Q: The target is a KTSC domain-containing protein from Burkholderiaceae: MSKITEAEFSDAAKNNAIKHASVVRTDKGYLFVVELSWKEGLHTLYTFRNEPRTWASLDRMMNYFEKHDLNVSVITLQWKPKS

The starting antibody Fv, with each chain numbered sequentially, is: VH: EVQLVESGGGLVQPGGSLRLSCAASGFTFSKFWMNWVRQAPGKGLEWVGEIGSKKSSYTTHYAESVKGRFTISRDDSKNSLYLQMNSLKTEDTAVYYCARFYIPGLGIFTAVEIIDPWGQGTTVTVSS VL: DIVMTQTPLSLSVTPGQPASISCKSSQSVEDLFGDTYLNWVLQKPGQSPQRLIYEASNRDSGVPDRFSGSGSGTDFTLKISRVEAEDVGVYYCMQGLTPITFGQGTKLEIK

Folding the sequences together gives this model.
């Protein structure tokens, strides 16, 4: 699982370079994972503190998507099991 | 009960070195970012730096005033946070606190984990 | 670094009267995802600091409801609706982006 920074994500969204988006529910909240048009594999959105960016609620995530003009028709919600 | 206890303060000459320790108990230390904050006599609070959890690859950040002279480290097996202070100056004279700060973008913590515990502080005096 | 500017730096308040402290940041203390990293911290005489308010407006457990925080972006306010003797101390605003910075502090005294 690779990383994507806040700035890189913002640029990818503005340039319609996100192929697929997933929301992953964890015990700490929701993570955001994307497939990019020019890179293989899944990329997890990270904070400036080098940890996965975690949202407390889906409503906050939806507001974020609107701000960044995310242009995908489907966003998948995944329940991440504990291993 | 969540506790942070600093130690290692003392009197040191300018140009000298000192190592502070912070012993943590009552929470899963390895899960959290940890901070050093100082307060010079009669002055306000000044952040010194932070060190992240293993999840962040132990990322560190420092105040410009201490960059290059101070190093923050941790030992998760000992629930301990450290501050190595080198090339000490008289303006480094302060009470040094360790603290755990809640960080919104790193996820939801439980009610006990949202709190920001501070230690009681350890005094460093840099004087010739 | 984000500079946090508090006004006033000193307050003298009659018990039962309101108090208001302003904190202005040199740039937004919101991250790109809309979370606000603004805290209010109280240091009572002879004690370690303690947080009162996190994320601009959320009171910590045990903080009386006479304390309220508000604001967004760069302008924040802490209000005490009725000051009590136990409220004396120095109030700091603090922003939690990196590097973390504090305001200069506002000393609250009872008249």
């Amino acid at each position: 699982m690779s990383k994507i920074t806040e700035a890189e994500f913002s640029d990818a969204a503005k340039n319609n370079a996100i192929k697929h988006a997933s929301v992953v529910r964890t015990d700490k909240g929701y993570l955001f994972v994307v497939e990019l048009s020019w890179k293989e594999g899944l990329h997890t959105l990270y904070t400036f503190r080098n940890e996965p960016r975690t949202w407390a609620s889906l409503d906050r995530m939806m507001n974020y998507f609107e701000k960044h003009d995310l242009n995908v028709s489907v966003i998948t919600l995944q329940w991440k099991p504990k291993s | 009960e969540v506790q942070l206890v600093e130690s290692g303060g003392g009197l040191v000459q300018p140009g000298g070195s000192l190592r502070l320790s912070c012993a943590a108990s009552g929470f899963t230390f390895s899960k959290f970012w940890m901070n050093w904050v100082r307060q010079a006599p009669g002055k306000g609070l000044e952040w010194v730096g932070e060190i992240g959890s293993k999840k962040s690859s132990y990322t560190t950040h420092y105040a410009e005033s201490v960059k290059g002279r101070f190093t923050i480290s941790r030992d998760d097996s000992k629930n301990s946070l450290y501050l190595q202070m080198n090339s000490l100056k008289t303006e480094d004279t302060a009470v040094y606190y360790c603290a755990r700060f809640y960080i919104p973008g790193l996820g939801i913590f439980t009610a006990v984990e949202i709190i920001d515990p501070w230690g009681q502080g350890t005094t460093v005096t840099v004087s010739s | 670094d984000i500079v946090m500017t508090q006004t006033p730096l000193s307050l003298s308040v009659t018990p039962g009267q309101p108090a208001s402290i302003s904190c202005k940041s040199s740039q937004s203390v919101e991250d790109l995802f809309g979370d606000t990293y603004l805290n209010w911290v109280l240091q009572k005489p002879g004690q370690s600091p303690q947080r009162l308010i996190y994320e601009a407006s959320n009171r910590d457990s045990g903080v009386p409801d006479r304390f309220s925080g508000s604001g967004s972006g760069t302008d924040f306010t802490l209000k005490i609706s009725r000051v009590e003797a136990e409220d004396v101390g120095v109030y700091y605003c603090m922003q939690g982006l990196t590097p973390i910075t504090f305001g200069q502090g506002t000393k609250l005294e009872i008249k």

Every structure and binding outcome discussed here is computed rather than measured.

What comes of changing heavy serine 53 to histidine and heavy leucine 106 to methionine?

A: A large predicted loss, so the starting design remains the template, the best so far and the base for new mutations. In it, heavy Ser53 hydrogen-bonds to target Glu51, and heavy Leu106 rests against the same glutamate. The candidate cannot be placed reliably on the target, and this pairing cannot tell us which mutation is responsible.

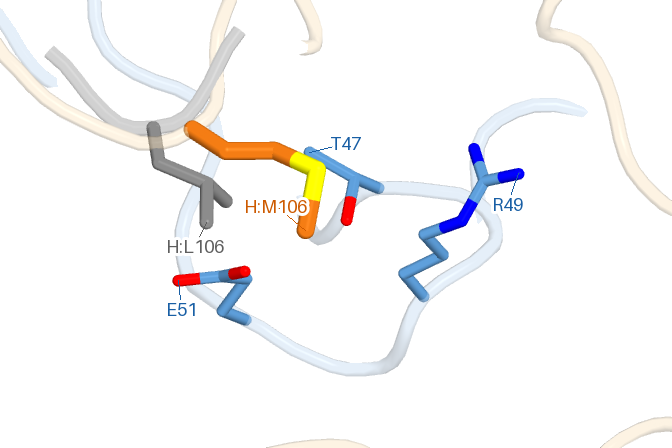
Heavy leucine 106 to methionine beside target Thr47, Arg49 and Glu51, with the old side chain gray, the new one orange and target residues blue. Only one of the repeated predictions is pictured each time, with dashes for its possible hydrogen bonds; the description keeps to bonds found in a majority of the models.

Q: What about heavy isoleucine 103 to valine with heavy glycine 105 to glutamine?

A: The predicted loss is again large. In the template's CDR-H3, heavy Ile103 lies against target Arg49, while heavy Gly105 and target Thr54 share a hydrogen bond between their backbones. No dependable binding arrangement emerges for the candidate, so the effects of the smaller and the larger side chain cannot be separated.

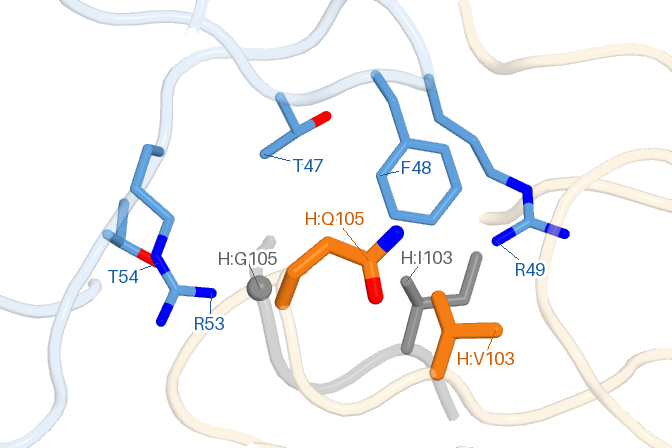
Heavy isoleucine 103 to valine and glycine 105 to glutamine, near target Arg49, Arg53 and Thr54.

Q: And heavy tryptophan 33 to lysine, heavy isoleucine 108 to tyrosine and light threonine 98 to phenylalanine?

A: Together they bring a large predicted loss, with no trustworthy model of the complex. In the template, heavy Trp33 lies against target Arg49 and hydrogen-bonds to Glu51. Heavy Ile108 touches target Lys28 and Ala56, and light Thr98 meets target Phe48. A lysine beside Arg49 could be repelled, though either new aromatic ring might also interfere.

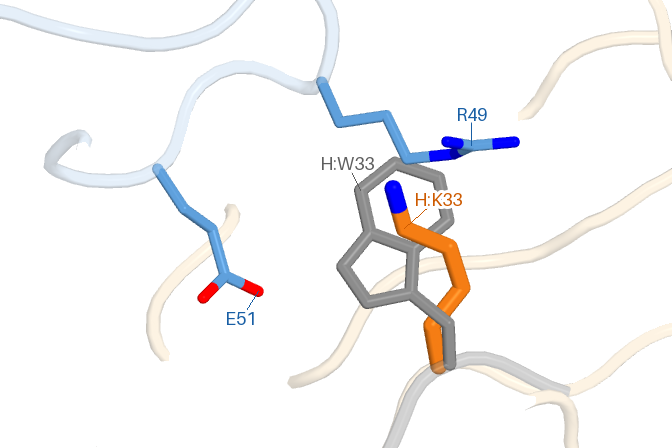
Heavy tryptophan 33 to lysine, overlaid on the template's pose beside target Arg49 and Glu51.

Q: What does heavy serine 53 to histidine do alone?

A: It is enough for a large predicted loss. Serine offers a small hydroxyl to target Glu51, and with histidine the antibody's placement becomes uncertain. The ring is probably too bulky to reproduce that hydrogen bond in the available space.

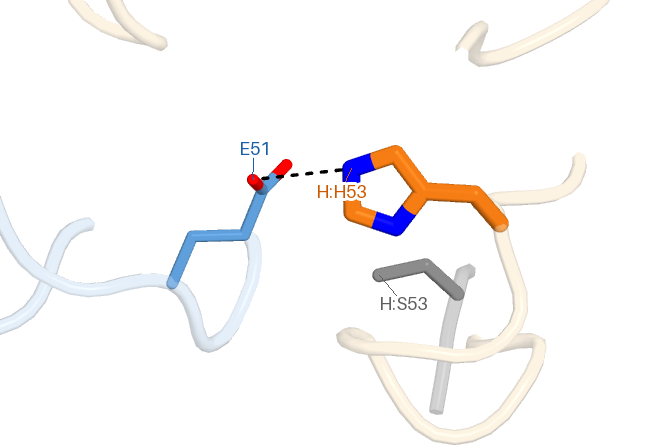
Heavy serine 53 to histidine beside target Glu51.

Q: How does a candidate fare with heavy lysine 55 to isoleucine, light leucine 32 to isoleucine and light glycine 96 to glutamate?

A: It shows a predicted gain and becomes the template. Heavy Lys55 touched target Glu51 and Pro52, whereas isoleucine touches Lys28 and Glu51, so removing a positive charge near target Lys28 may help. Light Ile32 keeps the contact with target Glu6, adding Ser10 and a backbone hydrogen bond to His68. Light Glu96 retains glycine's backbone bond to target Arg49, while light Thr98 loses contact with target Phe48. No single mutation can take the credit.

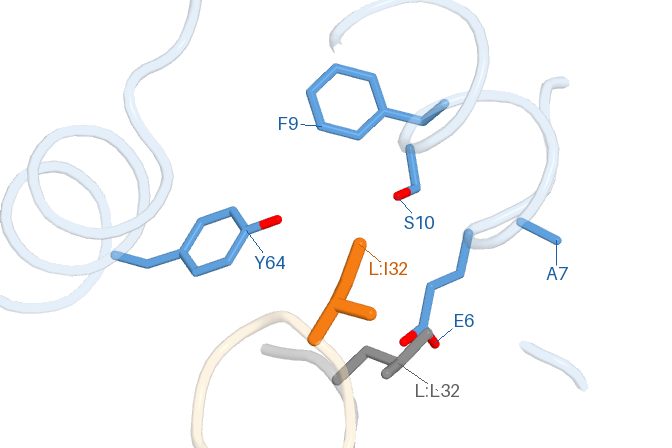
Light leucine 32 to isoleucine among target Glu6, Phe9, Ser10 and Tyr64.

Q: What follows from heavy isoleucine 103 to aspartate with light threonine 36 to asparagine?

A: A large predicted loss, and the complex is too uncertain to inspect. Light Thr36 has no consistent target contact, which points suspicion at the loss of heavy Ile103 against target Arg49. Aspartate might seem a natural partner for arginine, but arginine also has a hydrocarbon stem, and burying a charge is costly without the geometry for a salt bridge.

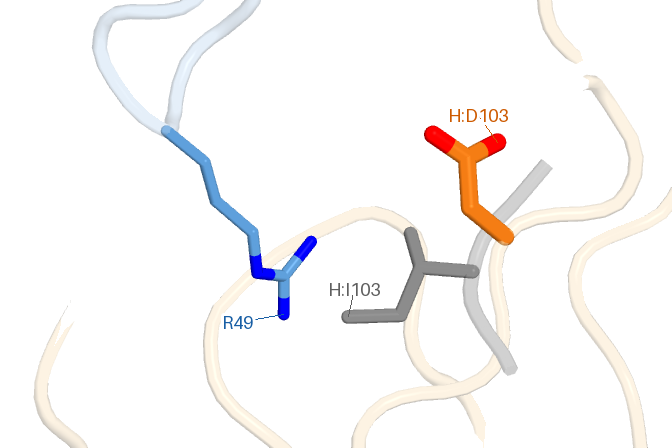
Heavy isoleucine 103 to aspartate, overlaid on the template's pose beside target Arg49.

Q: What about heavy leucine 106 to glutamine and light isoleucine 32 to leucine?

A: This pair also gives a large predicted loss, without a reliable placement. In the template, heavy Leu106 sits against target Thr47, Arg49 and Glu51, and light Ile32 meets target Glu6, Ser10 and His68. Light Leu32 was tolerated in the starting design, so the polar glutamine is the likelier cause, though it is not isolated here.

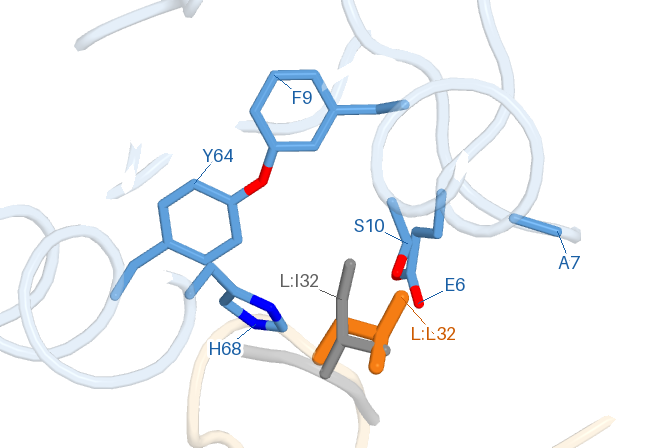
Light isoleucine 32 to leucine near target Glu6, Ser10 and His68.

Q: And heavy phenylalanine 109 to leucine?

A: Predicted binding is essentially unchanged, and the template stays. Heavy Phe109 has no persistent contact, whereas leucine reaches target Lys28 and Ala56, and light Glu55 gains a salt bridge to target Arg60. However, heavy Ile108 stops packing against target Lys28, Gly29 and Ala56, so the neighbors appear to trade roles.

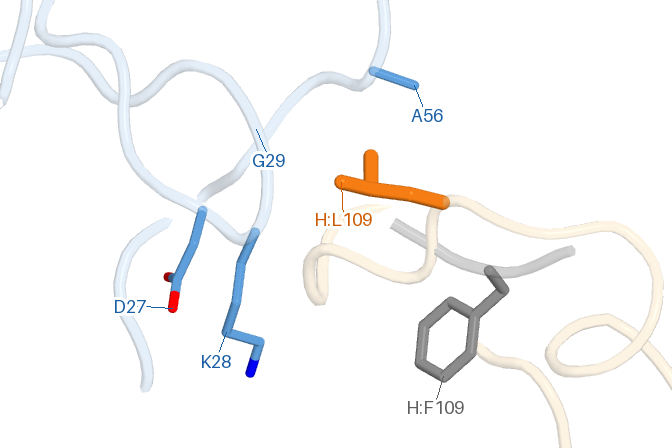
Heavy phenylalanine 109 to leucine beside target Lys28, Gly29 and Ala56.

Q: What does light glycine 34 to glutamate do?

A: It yields no clear predicted gain or loss and is not kept. Where glycine had no steady partner, glutamate lies against target Lys67 and forms a salt bridge with it. Light Tyr37 also gains a hydrogen bond to target Arg53. The cost of drawing charged groups away from water may offset their attraction.

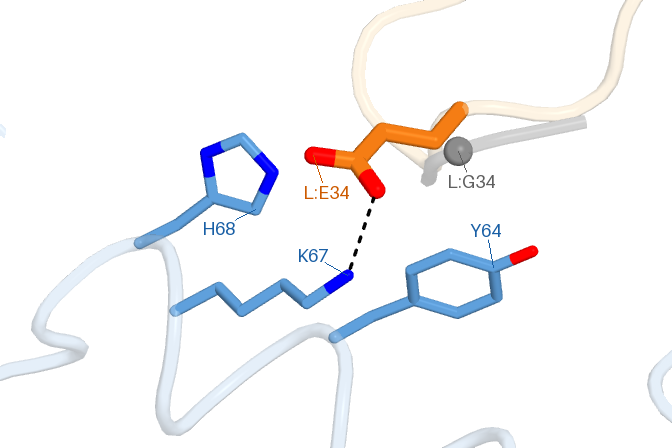
Light glycine 34 to glutamate near target Tyr64, Lys67 and His68.

Q: Suppose light glycine 34 to glutamate comes with heavy leucine 106 to methionine and light threonine 36 to asparagine?

A: The prediction stays about level, so the template holds. Heavy Met106 touches target Thr47, Arg49 and Glu51 just as leucine does, light Glu34 pairs with target Lys67, and light Asn36 finds no regular partner. Elsewhere, backbone bonds to target Thr54 appear, while heavy Ser56 loses its bond to target Asn50. Methionine and asparagine thus look tolerable, suggesting that their companion mutations drove the earlier losses.

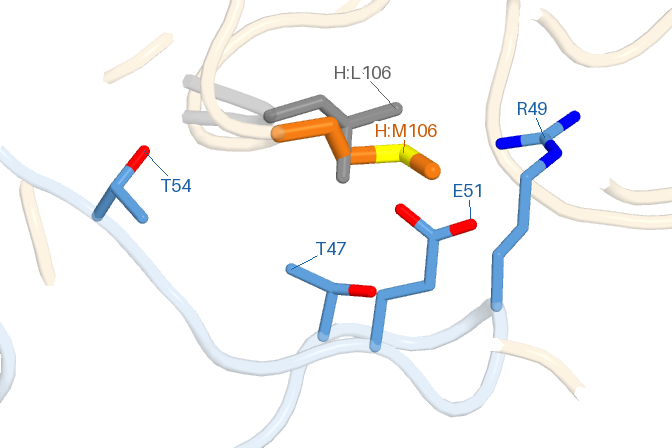
Heavy leucine 106 to methionine among target Thr47, Arg49, Glu51 and Thr54.

Q: How about light proline 99 to leucine?

A: That produces a predicted gain, and the candidate is the new template. Light Leu99 keeps proline's contact with target Phe48 and adds a backbone hydrogen bond to Arg49. Light Thr98 returns to target Phe48, and heavy Ser56 settles against target Asn50. Proline restricts the backbone and lacks an amide hydrogen, so replacing it plausibly lets CDR-L3 fit this target loop better.

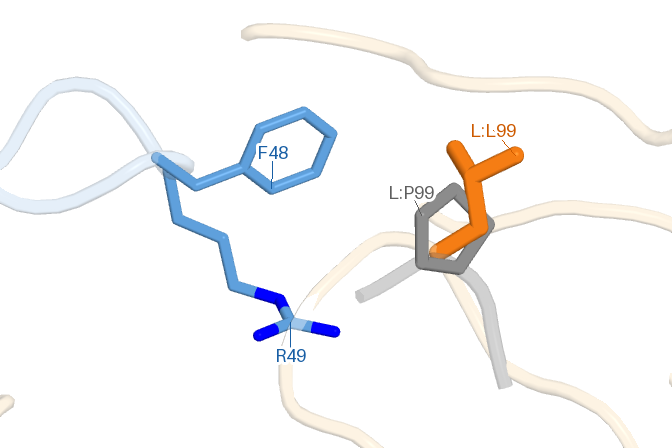
Light proline 99 to leucine beside target Phe48 and Arg49.

Q: What happens with heavy serine 53 to threonine?

A: Little changes in predicted binding, and serine stays. Threonine preserves the hydrogen bond to target Glu51, and heavy Trp33 gains packing against that residue. Set beside the histidine result, this suggests that the site suits a small hydroxyl side chain.

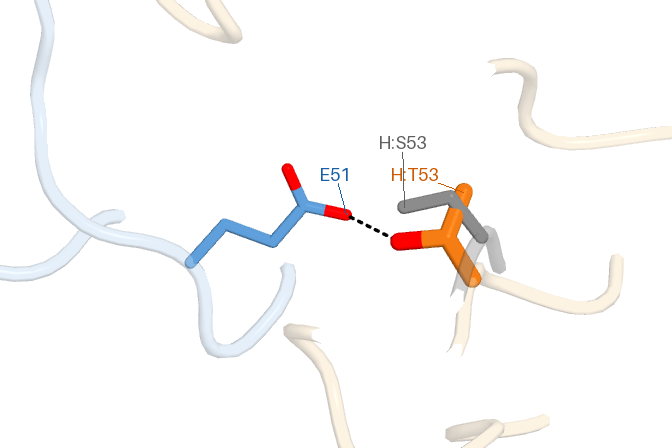
Heavy serine 53 to threonine beside target Glu51.

Q: And heavy glycine 105 to aspartate?

A: The result is a large predicted loss, leaving no credible bound arrangement. Heavy Gly105 approaches closely enough to bond with the backbone of target Thr54. A short, charged side chain may be hard to accommodate there, although no new contacts are available to confirm that.

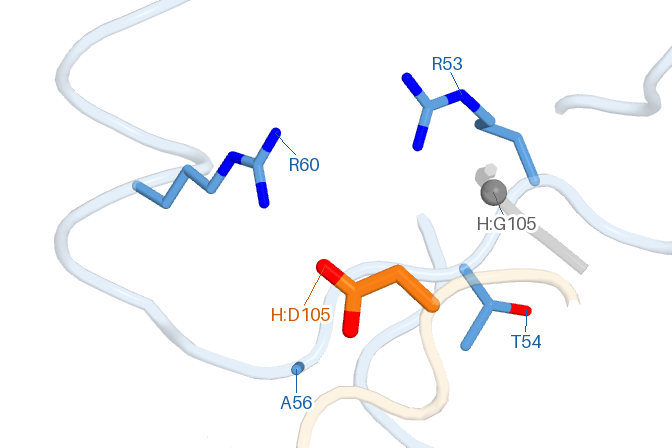
Heavy glycine 105 to aspartate, overlaid on the template's pose near target Arg53, Thr54, Ala56 and Arg60.

Q: What of light glycine 34 to glutamate with light leucine 99 to valine?

A: A predicted gain carries both into the template. Light Glu34 forms a salt bridge with target Lys67, replacing a backbone bond that glycine made to His68 in the preceding template. Light Val99 only grazes target Phe48, and the backbone bond to target Arg49 passes from light position 99 to Thr98. Light Asp35 loses its contacts with target Tyr64. Glutamate alone was neutral on an earlier template, so the benefit may come from valine or from the combination.

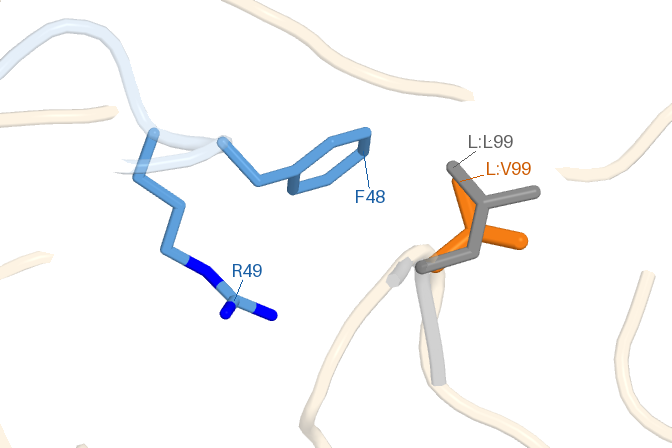
Light leucine 99 to valine beside target Phe48 and Arg49.

Q: How do heavy isoleucine 55 to phenylalanine and heavy serine 56 to threonine fare?

A: They give a predicted loss, and neither is kept. Heavy Phe55 touches target Glu51 and Pro52, giving up Lys28. Heavy Thr56 still meets target Glu51 but loses serine's packing and backbone bond with Asn50. The bond from heavy Ser53 to target Glu51 also disappears, suggesting that the added bulk shifts CDR-H2.

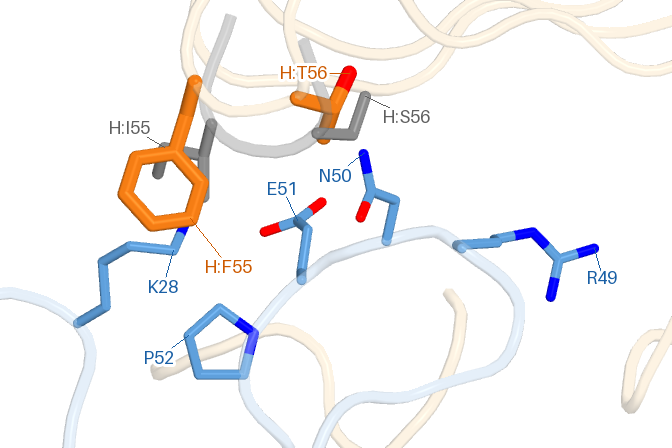
Heavy isoleucine 55 to phenylalanine and serine 56 to threonine, near target Lys28, Asn50, Glu51 and Pro52.

Q: And heavy glycine 105 to glutamine, light aspartate 35 to tyrosine and light glutamate 96 to tyrosine?

A: This is a predicted loss, so the template stands. Heavy Gln105 keeps the backbone bond to target Thr54 and adds contact with Thr47 and Arg53, so a side chain can fit here. Light Tyr96 retains the backbone bond to target Arg49. Light Tyr35 lies against target Trp55 and Arg60 and hydrogen-bonds to the latter, but gives up aspartate's salt bridges to Arg53 and Arg60. That lost charge pairing is a plausible cause, though not an isolated one.

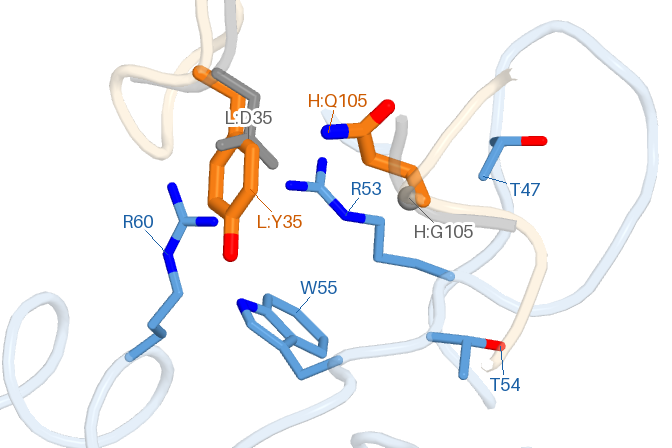
Heavy glycine 105 to glutamine and light aspartate 35 to tyrosine, near target Arg53, Thr54, Trp55 and Arg60.

Q: Which design is best overall?

A: The current template, with a large predicted gain over the start and a moderately confident interface. It carries heavy lysine 55 to isoleucine and, in the light chain, leucine 32 to isoleucine, glycine 34 to glutamate, glycine 96 to glutamate and proline 99 to valine.

Its sequence is: VH: EVQLVESGGGLVQPGGSLRLSCAASGFTFSKFWMNWVRQAPGKGLEWVGEIGSKISSYTTHYAESVKGRFTISRDDSKNSLYLQMNSLKTEDTAVYYCARFYIPGLGIFTAVEIIDPWGQGTTVTVSS VL: DIVMTQTPLSLSVTPGQPASISCKSSQSVEDIFEDTYLNWVLQKPGQSPQRLIYEASNRDSGVPDRFSGSGSGTDFTLKISRVEAEDVGVYYCMQELTVITFGQGTKLEIK

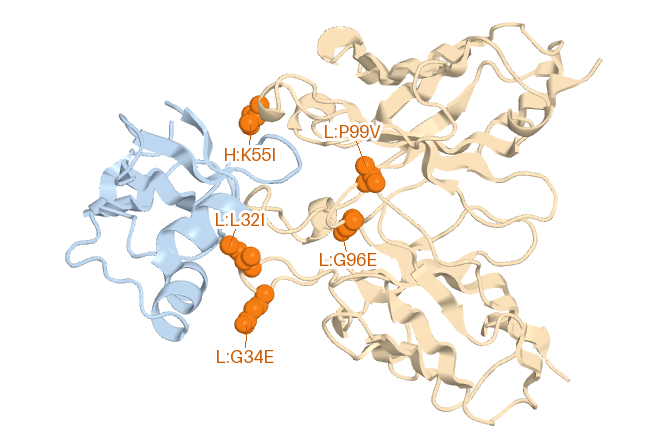
The final complex, with the target pale blue, the antibody pale orange and side chains that differ from the start as orange spheres.

Q: What does this target want from a binder?

A: The predictions favor a close fit around the target loop from Thr47 to Ala56. Target Arg49 is central, surrounded by aromatic heavy Trp33, hydrophobic heavy Ile103, acidic heavy Glu50 and the CDR-L3 backbone. Near target Glu51, they favor serine or threonine at heavy 53 and leucine or methionine at heavy 106, with isoleucine and serine at heavy 55 and 56. Glycine is the safest choice at heavy 105, opposite target Thr54, and an aliphatic residue is preferred to proline at light 99, beside target Phe48.

In the modelled CDR-L1, aromatic light Phe33 sits among target Phe9, Leu45, Trp55 and Tyr64. Acidic light Asp31 and Asp35 pair with target Arg53, and Asp35 also with target Arg60. Light Glu34 reaches target Lys67, although that salt bridge alone brings no clear predicted gain.

The predictions most clearly disfavor histidine at heavy 53 and aspartate at heavy 105. Less directly, the combined mutations argue against charge at heavy 33 or 103, glutamine at heavy 106, extra bulk at heavy 55 and 56, and removing the acid at light 35.